User: Which surface of the target does this antibody Fv cover? The target is a DUF6457 domain-containing protein from Demequina.

Target sequence: MTEPATLDDWTAAVEAALGLAPGTVDTDAVLDLVREVAHGVMRPAGPIAAYLVGYAAGAARTDPHDGILAVEELVNGWESP

Starting design: VH: QVQLQQSGAELVRPGTSVKVSCKASGYNFKYLTIQWIKQRPGQGLEWIGVIYPKFDKIDYNANFKGKATLTADKSSSIVYMQLSSLTSDDSAVYFCARIDVALGYAFAYWGQGTTLTVSS VL: DVVMTQTPLSLPVSLGDQASISCSSSQSVLNGLGINQLHWYLQKPGQSPKLLIYKASDRFSGVPDRFSGSGSGTYFTLKISRVEAEDLGVYFCSQSLFRPYTFGGGTKLEIK

Backbone model:
Amino acid sequence: MTEPATLDDWTAAVEAALGLAPGTVDTDAVLDLVREVAHGVMRPAGPIAAYLVGYAAGAARTDPHDGILAVEELVNGWESP
Amino acid sequence: QVQLQQSGAELVRPGTSVKVSCKASGYNFKYLTIQWIKQRPGQGLEWIGVIYPKFDKIDYNANFKGKATLTADKSSSIVYMQLSSLTSDDSAVYFCARIDVALGYAFAYWGQGTTLTVSS
Amino acid sequence: DVVMTQTPLSLPVSLGDQASISCSSSQSVLNGLGINQLHWYLQKPGQSPKLLIYKASDRFSGVPDRFSGSGSGTYFTLKISRVEAEDLGVYFCSQSLFRPYTFGGGTKLEIK
């Protein structure tokens, strides 16, 4: 009998499949980012913002938390209808 | 206007510790990150590390692990750097600064600096 | 660590002269998006450094157009077309592609 896979199990499997070190993603920070973007802009913008943050951090060899904070600050100044 | 205000100059004895503060104003604390940089005459500028208070995350230059400890008081928007086991090599001006991601991670905003003098 | 090397260490000038400062890096600072994570700062006496040029060639807000940056990869130049008294001080380059972030040793722009 197997236990249901956790989000941590899934995340670790994706990290391994992509050749990333264990713990590459800060899951809580990314989920918070997606929640803030979805609320402050619109739901589909959340996954797009997460993708762009990851892409920018990889290309610039920077900590993704810098991009997360920059996008969250942008959301804070964004005018919602 | 974004401003980083640092605590005043310190004169301390070798072997002691000191705590330097950096208070941010003019922007939302939620997005606070603070970089620390050491400047000695003739030694140039050295990056010490960065603190992300929202994430309780700190990254140190390996040369400053064990020397510098970064902490934050989230309620007051103040970040601290403690320097331990002080020697004359720690005598320097210490800056807090903030990077700007859109500017290619340049140090866009700097505090005024805190002069530390370690003497017997 | 990426070593940033500036030349010259001291640059004496007369007001109105052109000045040129070089910065080289021990590794390319061109990122995967084709952007050079190379920046220039001016530190006037008794002050903190202030950003002048970011991404090798872009002027920061309020920086006069007599300042220009150029270069890519491992070699970069900052030029001042007509030096004014307010331009005197120590110039630093820095890279932000590799942690620890590192700075050049500085170039002092001073009156002859």

Model: A mostly helical, acidic face running from Tyr55 to Asn76, including a loop at Arg61 to Asp63, plus nearby Ala29, Asp32 and Glu36. Binder residues carry HC or LC for heavy or light chain, numbered sequentially along each; unprefixed residues are the target's. All structures and binding effects here are computed, not measured, and may be mistaken.

User: The starting design is the first incumbent. Is the opening trial, HC lysine 54 to arginine with HC valine 101 to isoleucine, a gain, loss or wash?

Model: A predicted wash, so the incumbent stays. Arginine keeps the lysine's salt bridges to Asp32, Glu36 and Glu72, suggesting either positive side chain suits this acidic cluster. HC Ile101 still meets Asp66 but loses Ala70.

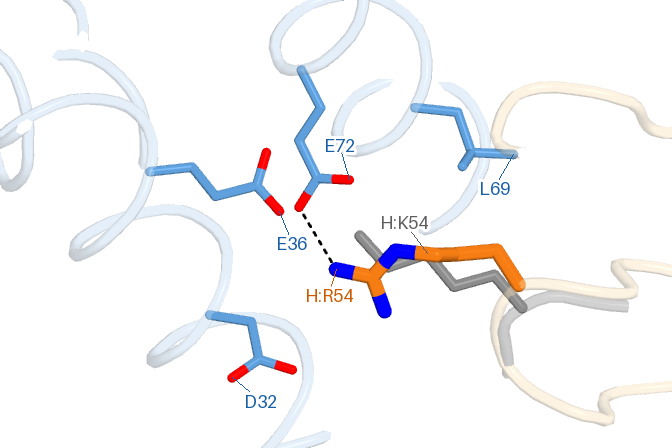
HC lysine 54 to arginine near Asp32, Glu36 and Glu72, with the old side chain gray, the new orange and target residues blue. Throughout, dashed lines are the polar contacts of just the one model drawn; some don't hold up in repeat predictions, and the text doesn't count them.

User: How would binding shift with HC phenylalanine 55 to asparagine and LC leucine 97 to valine?

Model: It would probably weaken sharply. The phenylalanine lies against Ala29, His65 and Leu69, a largely nonpolar patch, whereas small, polar asparagine only grazes Asp26 and His65. The shorter LC Val97 keeps Arg61 but loses Ala60.

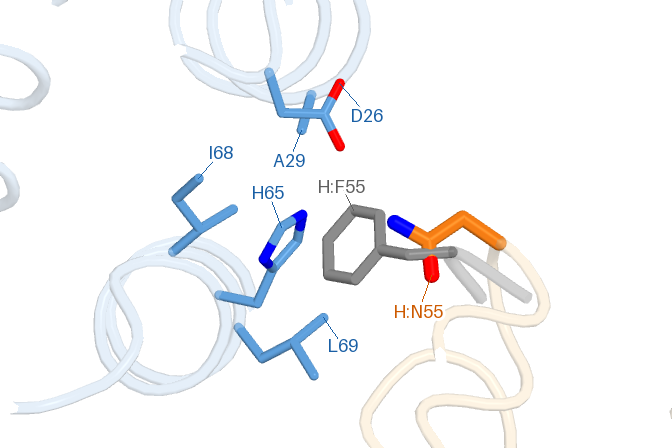
HC phenylalanine 55 to asparagine, with Ala29, His65 and Leu69.

User: What is the expected effect of HC lysine 57 to tryptophan with LC phenylalanine 98 to leucine?

Model: Binding is expected to diminish greatly. Tryptophan touches Asp63 but cannot reproduce the lysine's salt bridge there, and it loses His65. LC Leu98 hardly reaches Arg61, which the ring rests against.

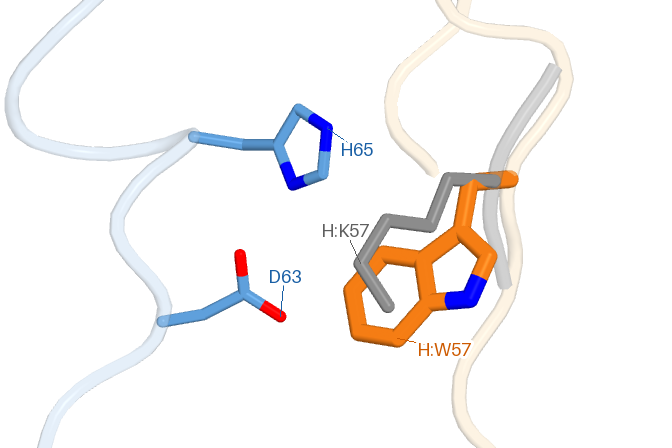
HC lysine 57 to tryptophan, with Asp63 and His65.

User: What's the verdict on LC leucine 33 to serine with LC phenylalanine 98 to tyrosine?

Model: Favourable: predicted binding improves, making this the incumbent. Serine loosens the leucine's hold on Tyr55 and Ala59, tyrosine keeps the Arg61 contact, and HC Lys57 settles closer against Asp63. These contacts don't clearly explain the gain.

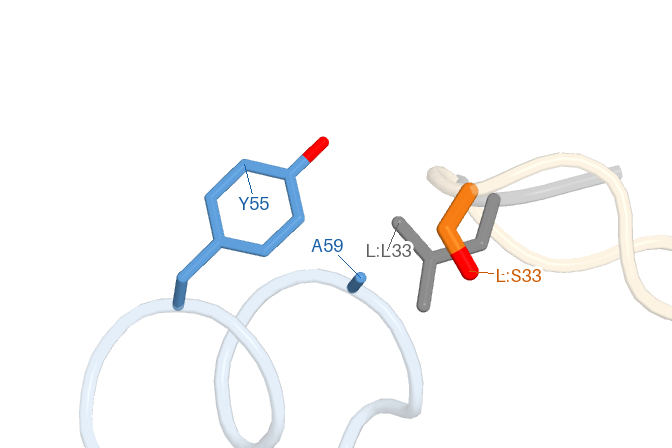
LC leucine 33 to serine, with Tyr55 and Ala59.

User: Rate HC tyrosine 31 to histidine with LC glutamine 37 to glycine.

Model: Very harmful, most likely. The tyrosine spreads across Glu72, Glu73 and Asn76, while the smaller histidine just brushes Leu69 and Glu72. Glycine gives up the glutamine's contact with Ala60.

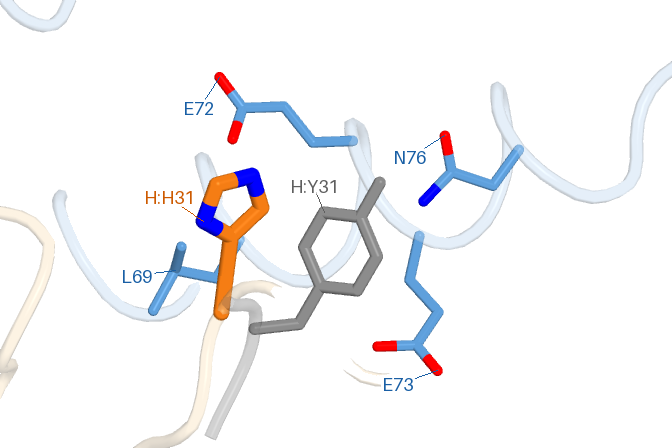
HC tyrosine 31 to histidine, with Leu69, Glu72, Glu73 and Asn76.

User: Is the binder improved by HC tyrosine 105 to histidine, LC serine 33 to leucine, LC glutamine 37 to alanine and LC leucine 97 to tyrosine?

Model: The predictions say so, and all four enter the incumbent. HC His105 leaves Ala60 and hydrogen-bonds to Asp66 instead of Thr62. LC Tyr97 retains Ala60 and Arg61, adding a backbone hydrogen bond with the latter. LC Leu33 regains Tyr55 and Ala59, while LC Ala37 makes no lasting contact. The new hydrogen bonds may help, but no replacement is isolated.

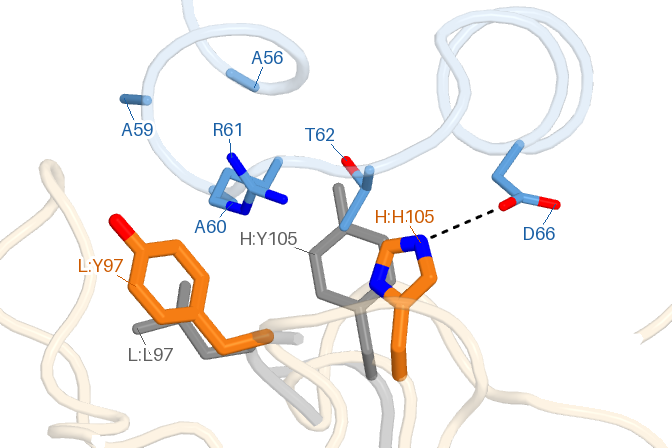
HC tyrosine 105 to histidine and LC leucine 97 to tyrosine, with Ala60, Arg61, Thr62 and Asp66.

User: Gain, loss or wash for HC lysine 30 to tyrosine, HC tyrosine 31 to histidine, HC tyrosine 52 to valine and HC isoleucine 99 to lysine?

Model: A large predicted loss. HC Tyr30 forfeits a salt bridge to Glu36, and HC His31 only skims the Glu72 region. HC Val52 loses the tyrosine's hydrogen bond to Asp66 and its contact with His65. HC Lys99 now pairs with Asp66, apparently too little compensation, especially as HC Lys54 lets go of Asp32 and Glu36.

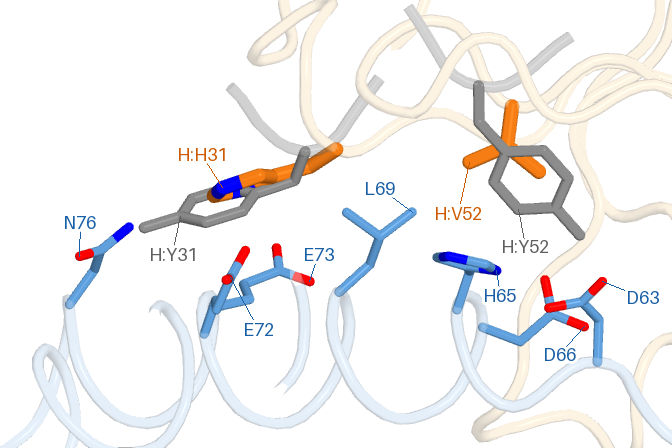
HC tyrosine 31 to histidine and HC tyrosine 52 to valine, with His65, Asp66, Glu72 and Asn76.

User: How would binding respond to HC tyrosine 27 to tryptophan with HC threonine 33 to alanine?

Model: It would probably strengthen, and this becomes the incumbent. Tryptophan touches Glu73 less than the tyrosine does, and alanine, like threonine, only grazes Leu69, now also Asp66. The benefit may be indirect: HC Tyr52 gains Leu69 and HC Arg98 recovers a salt bridge to Glu73, although HC Lys30 loses Glu36.

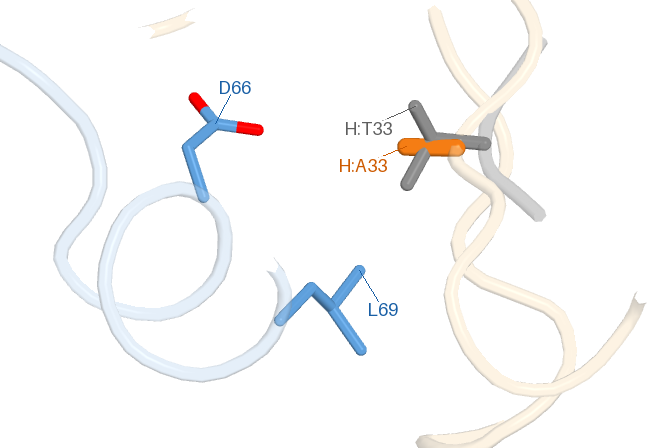
HC threonine 33 to alanine, with Asp66 and Leu69.

User: What should I expect from HC tyrosine 31 to histidine with HC lysine 54 to leucine?

Model: Diminished binding is expected. Histidine keeps the tyrosine's contacts this time. Leucine still meets Leu69 but cannot form salt bridges with Asp32 and Glu72, so the missing charge is a plausible cause.

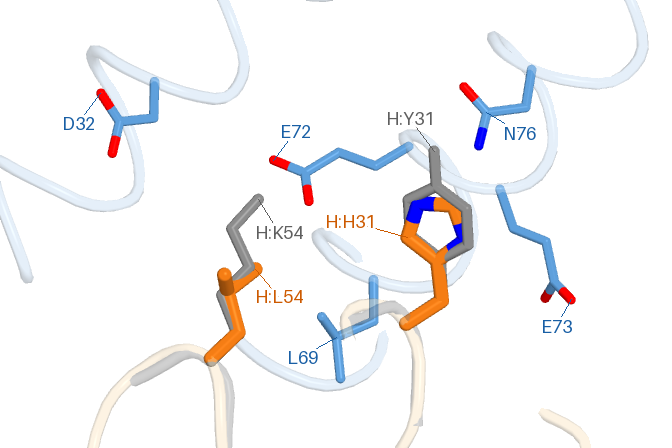
HC tyrosine 31 to histidine and HC lysine 54 to leucine, with Asp32, Leu69 and Glu72.

User: Your verdict on HC tyrosine 52 to methionine, HC phenylalanine 55 to leucine, LC tyrosine 97 to phenylalanine and LC tyrosine 98 to histidine?

Model: Unfavourable, with much weaker predicted binding. Methionine covers the same residues but drops the hydrogen bond to Asp66. Leucine loses Ala29 and Ile68. At Arg61, LC Phe97 loses the backbone hydrogen bond, while LC His98 trades packing for a hydrogen bond.

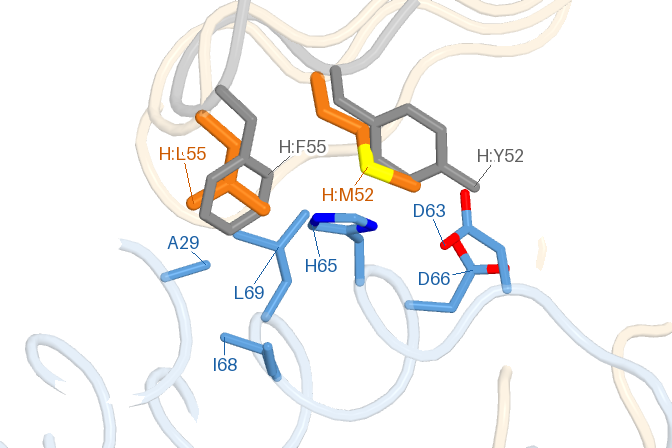
HC tyrosine 52 to methionine and HC phenylalanine 55 to leucine, with Ala29, Asp66 and Ile68.

User: How do you rate HC phenylalanine 55 to leucine with HC valine 101 to proline?

Model: Most likely very harmful. Leucine keeps only His65, leaving Ala29, Ile68 and Leu69, and proline retains Asp66 but loses Ala70. Being nonpolar seems insufficient at HC 55; the patch may need a broad ring.

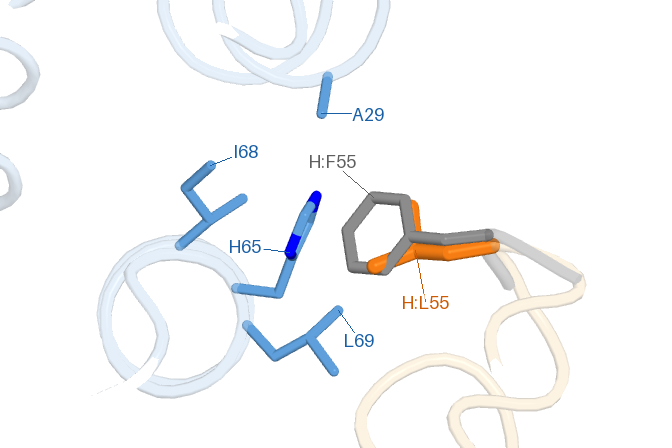
HC phenylalanine 55 to leucine, with Ala29, His65, Ile68 and Leu69.

User: Do HC tyrosine 31 to methionine and LC tyrosine 97 to tryptophan improve the binder?

Model: It appears not; predicted binding worsens greatly. Flexible methionine holds Glu72 but not Glu73 or Asn76. Tryptophan reaches Ala59 as well as Ala60 and Arg61, yet loses the backbone hydrogen bond.

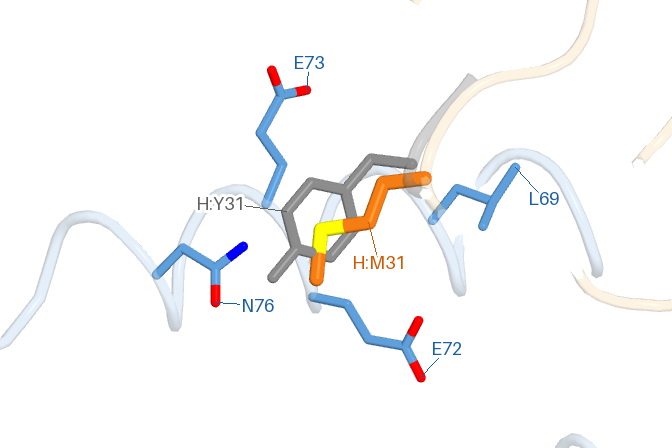
HC tyrosine 31 to methionine, with Glu72, Glu73 and Asn76.

User: Quick check on HC histidine 105 to tyrosine, LC alanine 37 to glutamine, LC tyrosine 97 to leucine and LC tyrosine 98 to phenylalanine: gain, loss or wash?

Model: A predicted loss. All four restore starting residues. HC Tyr105 hydrogen-bonds to Thr62 instead of Asp66, and LC Leu97 lacks the backbone bond with Arg61. LC Phe98 keeps its contact, and LC Gln37 merely brushes Ala60 and Thr62. This supports the incumbent's residues as a group.

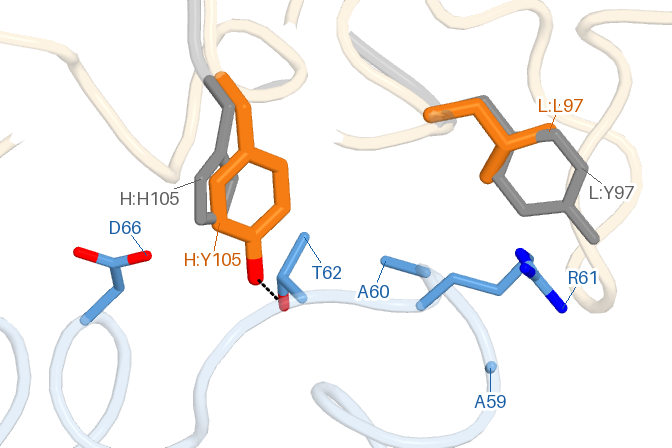
HC histidine 105 to tyrosine and LC tyrosine 97 to leucine, with Arg61, Thr62 and Asp66.

User: How would binding change with HC tyrosine 52 to histidine and HC histidine 105 to phenylalanine?

Model: It would likely weaken. HC His52 preserves the hydrogen bond to Asp66 but loses His65 and Leu69. HC Phe105 still lies against Thr62 and Asp66 but has no polar group to donate a hydrogen bond.

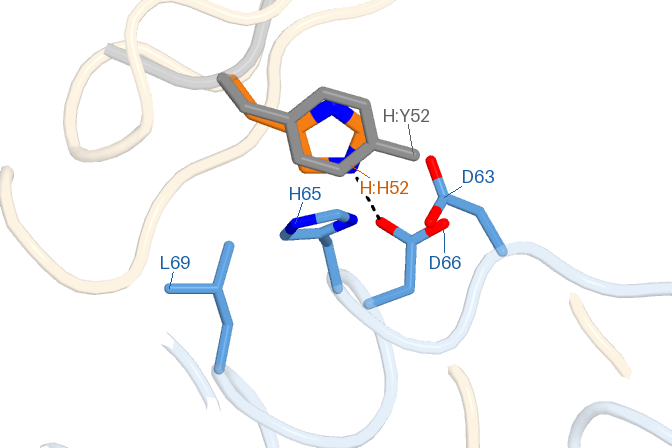
HC tyrosine 52 to histidine, with His65, Asp66 and Leu69.

User: What effect is expected from HC tyrosine 31 to phenylalanine with HC arginine 98 to phenylalanine?

Model: Binding should diminish. HC Phe31 keeps the tyrosine's contacts, whereas HC Phe98 loses the salt bridge to Glu73 and finds no stable partner. That points toward the lost charge, though the missing hydroxyl could matter too.

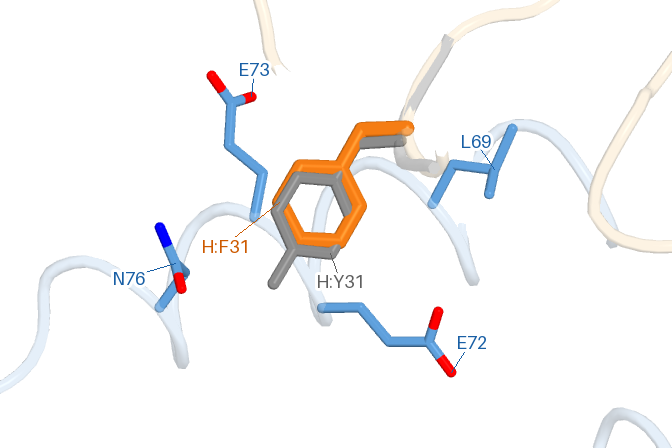
HC tyrosine 31 to phenylalanine, with Glu72, Glu73 and Asn76.

User: What's the verdict on HC tyrosine 31 to phenylalanine, HC phenylalanine 55 to tyrosine, HC valine 101 to glycine and LC leucine 33 to phenylalanine?

Model: Unfavourable, with weaker binding predicted. HC Phe31 again holds its contacts, but HC Tyr55 loses Ile68, glycine abandons Asp66 and Ala70, and HC His105 loses its hydrogen bond. LC Phe33 adds Ala56 and Ala60, seemingly without making up the difference.

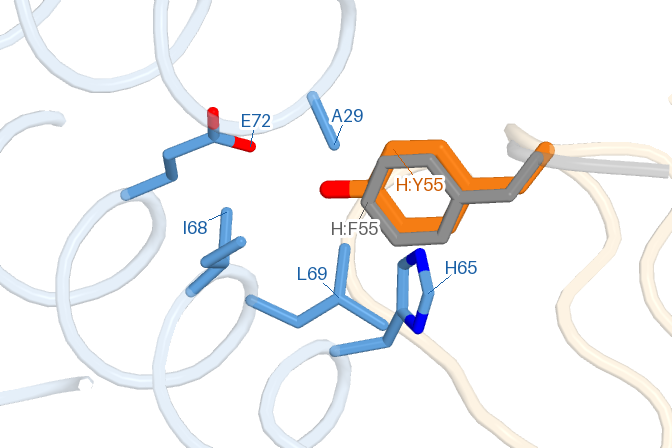
HC phenylalanine 55 to tyrosine, with Ala29, His65, Ile68 and Leu69.

User: Rate LC tyrosine 97 to phenylalanine with LC tyrosine 98 to leucine.

Model: Neutral, most likely, so the incumbent stays. Phenylalanine loses the backbone hydrogen bond and only skims Ala60 and Arg61, while leucine leaves Arg61. LC Arg99 gains salt bridges to Asp63 and Asp66, which may compensate. This tolerance hints that the HC replacements matter more in the earlier losing trials containing LC Phe97 or LC Leu98.

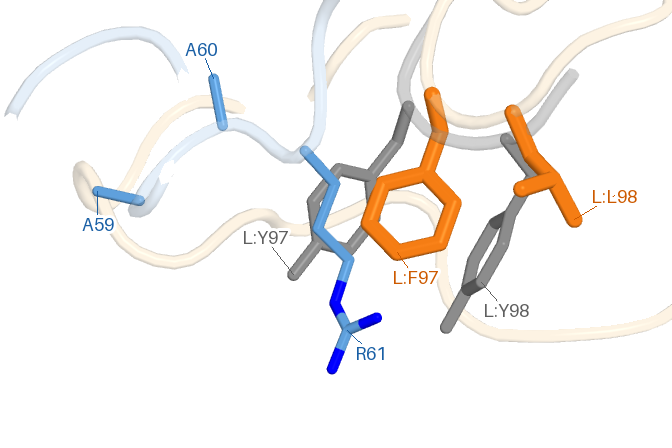
LC tyrosine 97 to phenylalanine and LC tyrosine 98 to leucine, with Ala59, Ala60 and Arg61.

User: Which design comes out best overall?

Model: The incumbent from the eighth trial, with a confidently modelled interface and far better predicted binding than the start. Its retained replacements are HC Trp27, HC Ala33, HC His105, LC Ala37, LC Tyr97 and LC Tyr98.

Final design: VH: QVQLQQSGAELVRPGTSVKVSCKASGWNFKYLAIQWIKQRPGQGLEWIGVIYPKFDKIDYNANFKGKATLTADKSSSIVYMQLSSLTSDDSAVYFCARIDVALGHAFAYWGQGTTLTVSS VL: DVVMTQTPLSLPVSLGDQASISCSSSQSVLNGLGINALHWYLQKPGQSPKLLIYKASDRFSGVPDRFSGSGSGTYFTLKISRVEAEDLGVYFCSQSYYRPYTFGGGTKLEIK

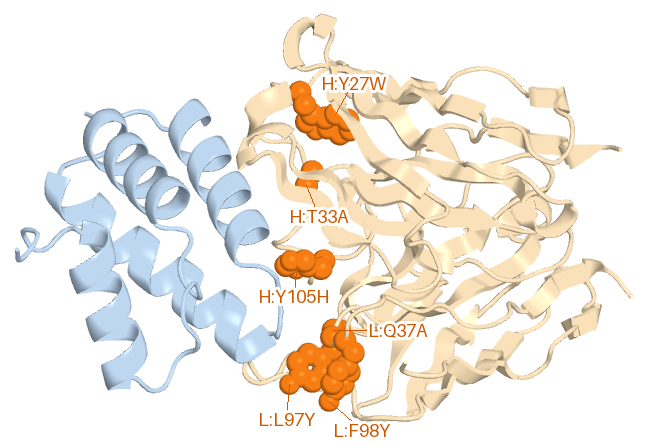
The whole final complex, with the target pale blue, the binder pale orange and side chains that differ from the start as orange spheres.

User: What does this target want from a binder?

Model: The predictions favor positive side chains facing its acids: lysine or arginine at HC 54 for Asp32 and Glu72, HC Lys57 for Asp63 and HC Arg98 for Glu73. They favor broad rings along the helix, with HC Tyr31 over Glu72 to Asn76 and HC Phe55 on the Leu69 patch. HC Tyr52 and HC His105 donate hydrogen bonds to Asp66, beside nonpolar HC Val101. The light chain looks more forgiving, with LC Leu33 near Tyr55 and tyrosines at LC 97 and LC 98 against Arg61.

Since replacements always come in groups, individual roles remain inferences. Still, the predictions argue against neutralizing those positive charges, shrinking the rings at HC 31, HC 52 and HC 55, removing the donors to Asp66, or placing glycine or proline at HC 101.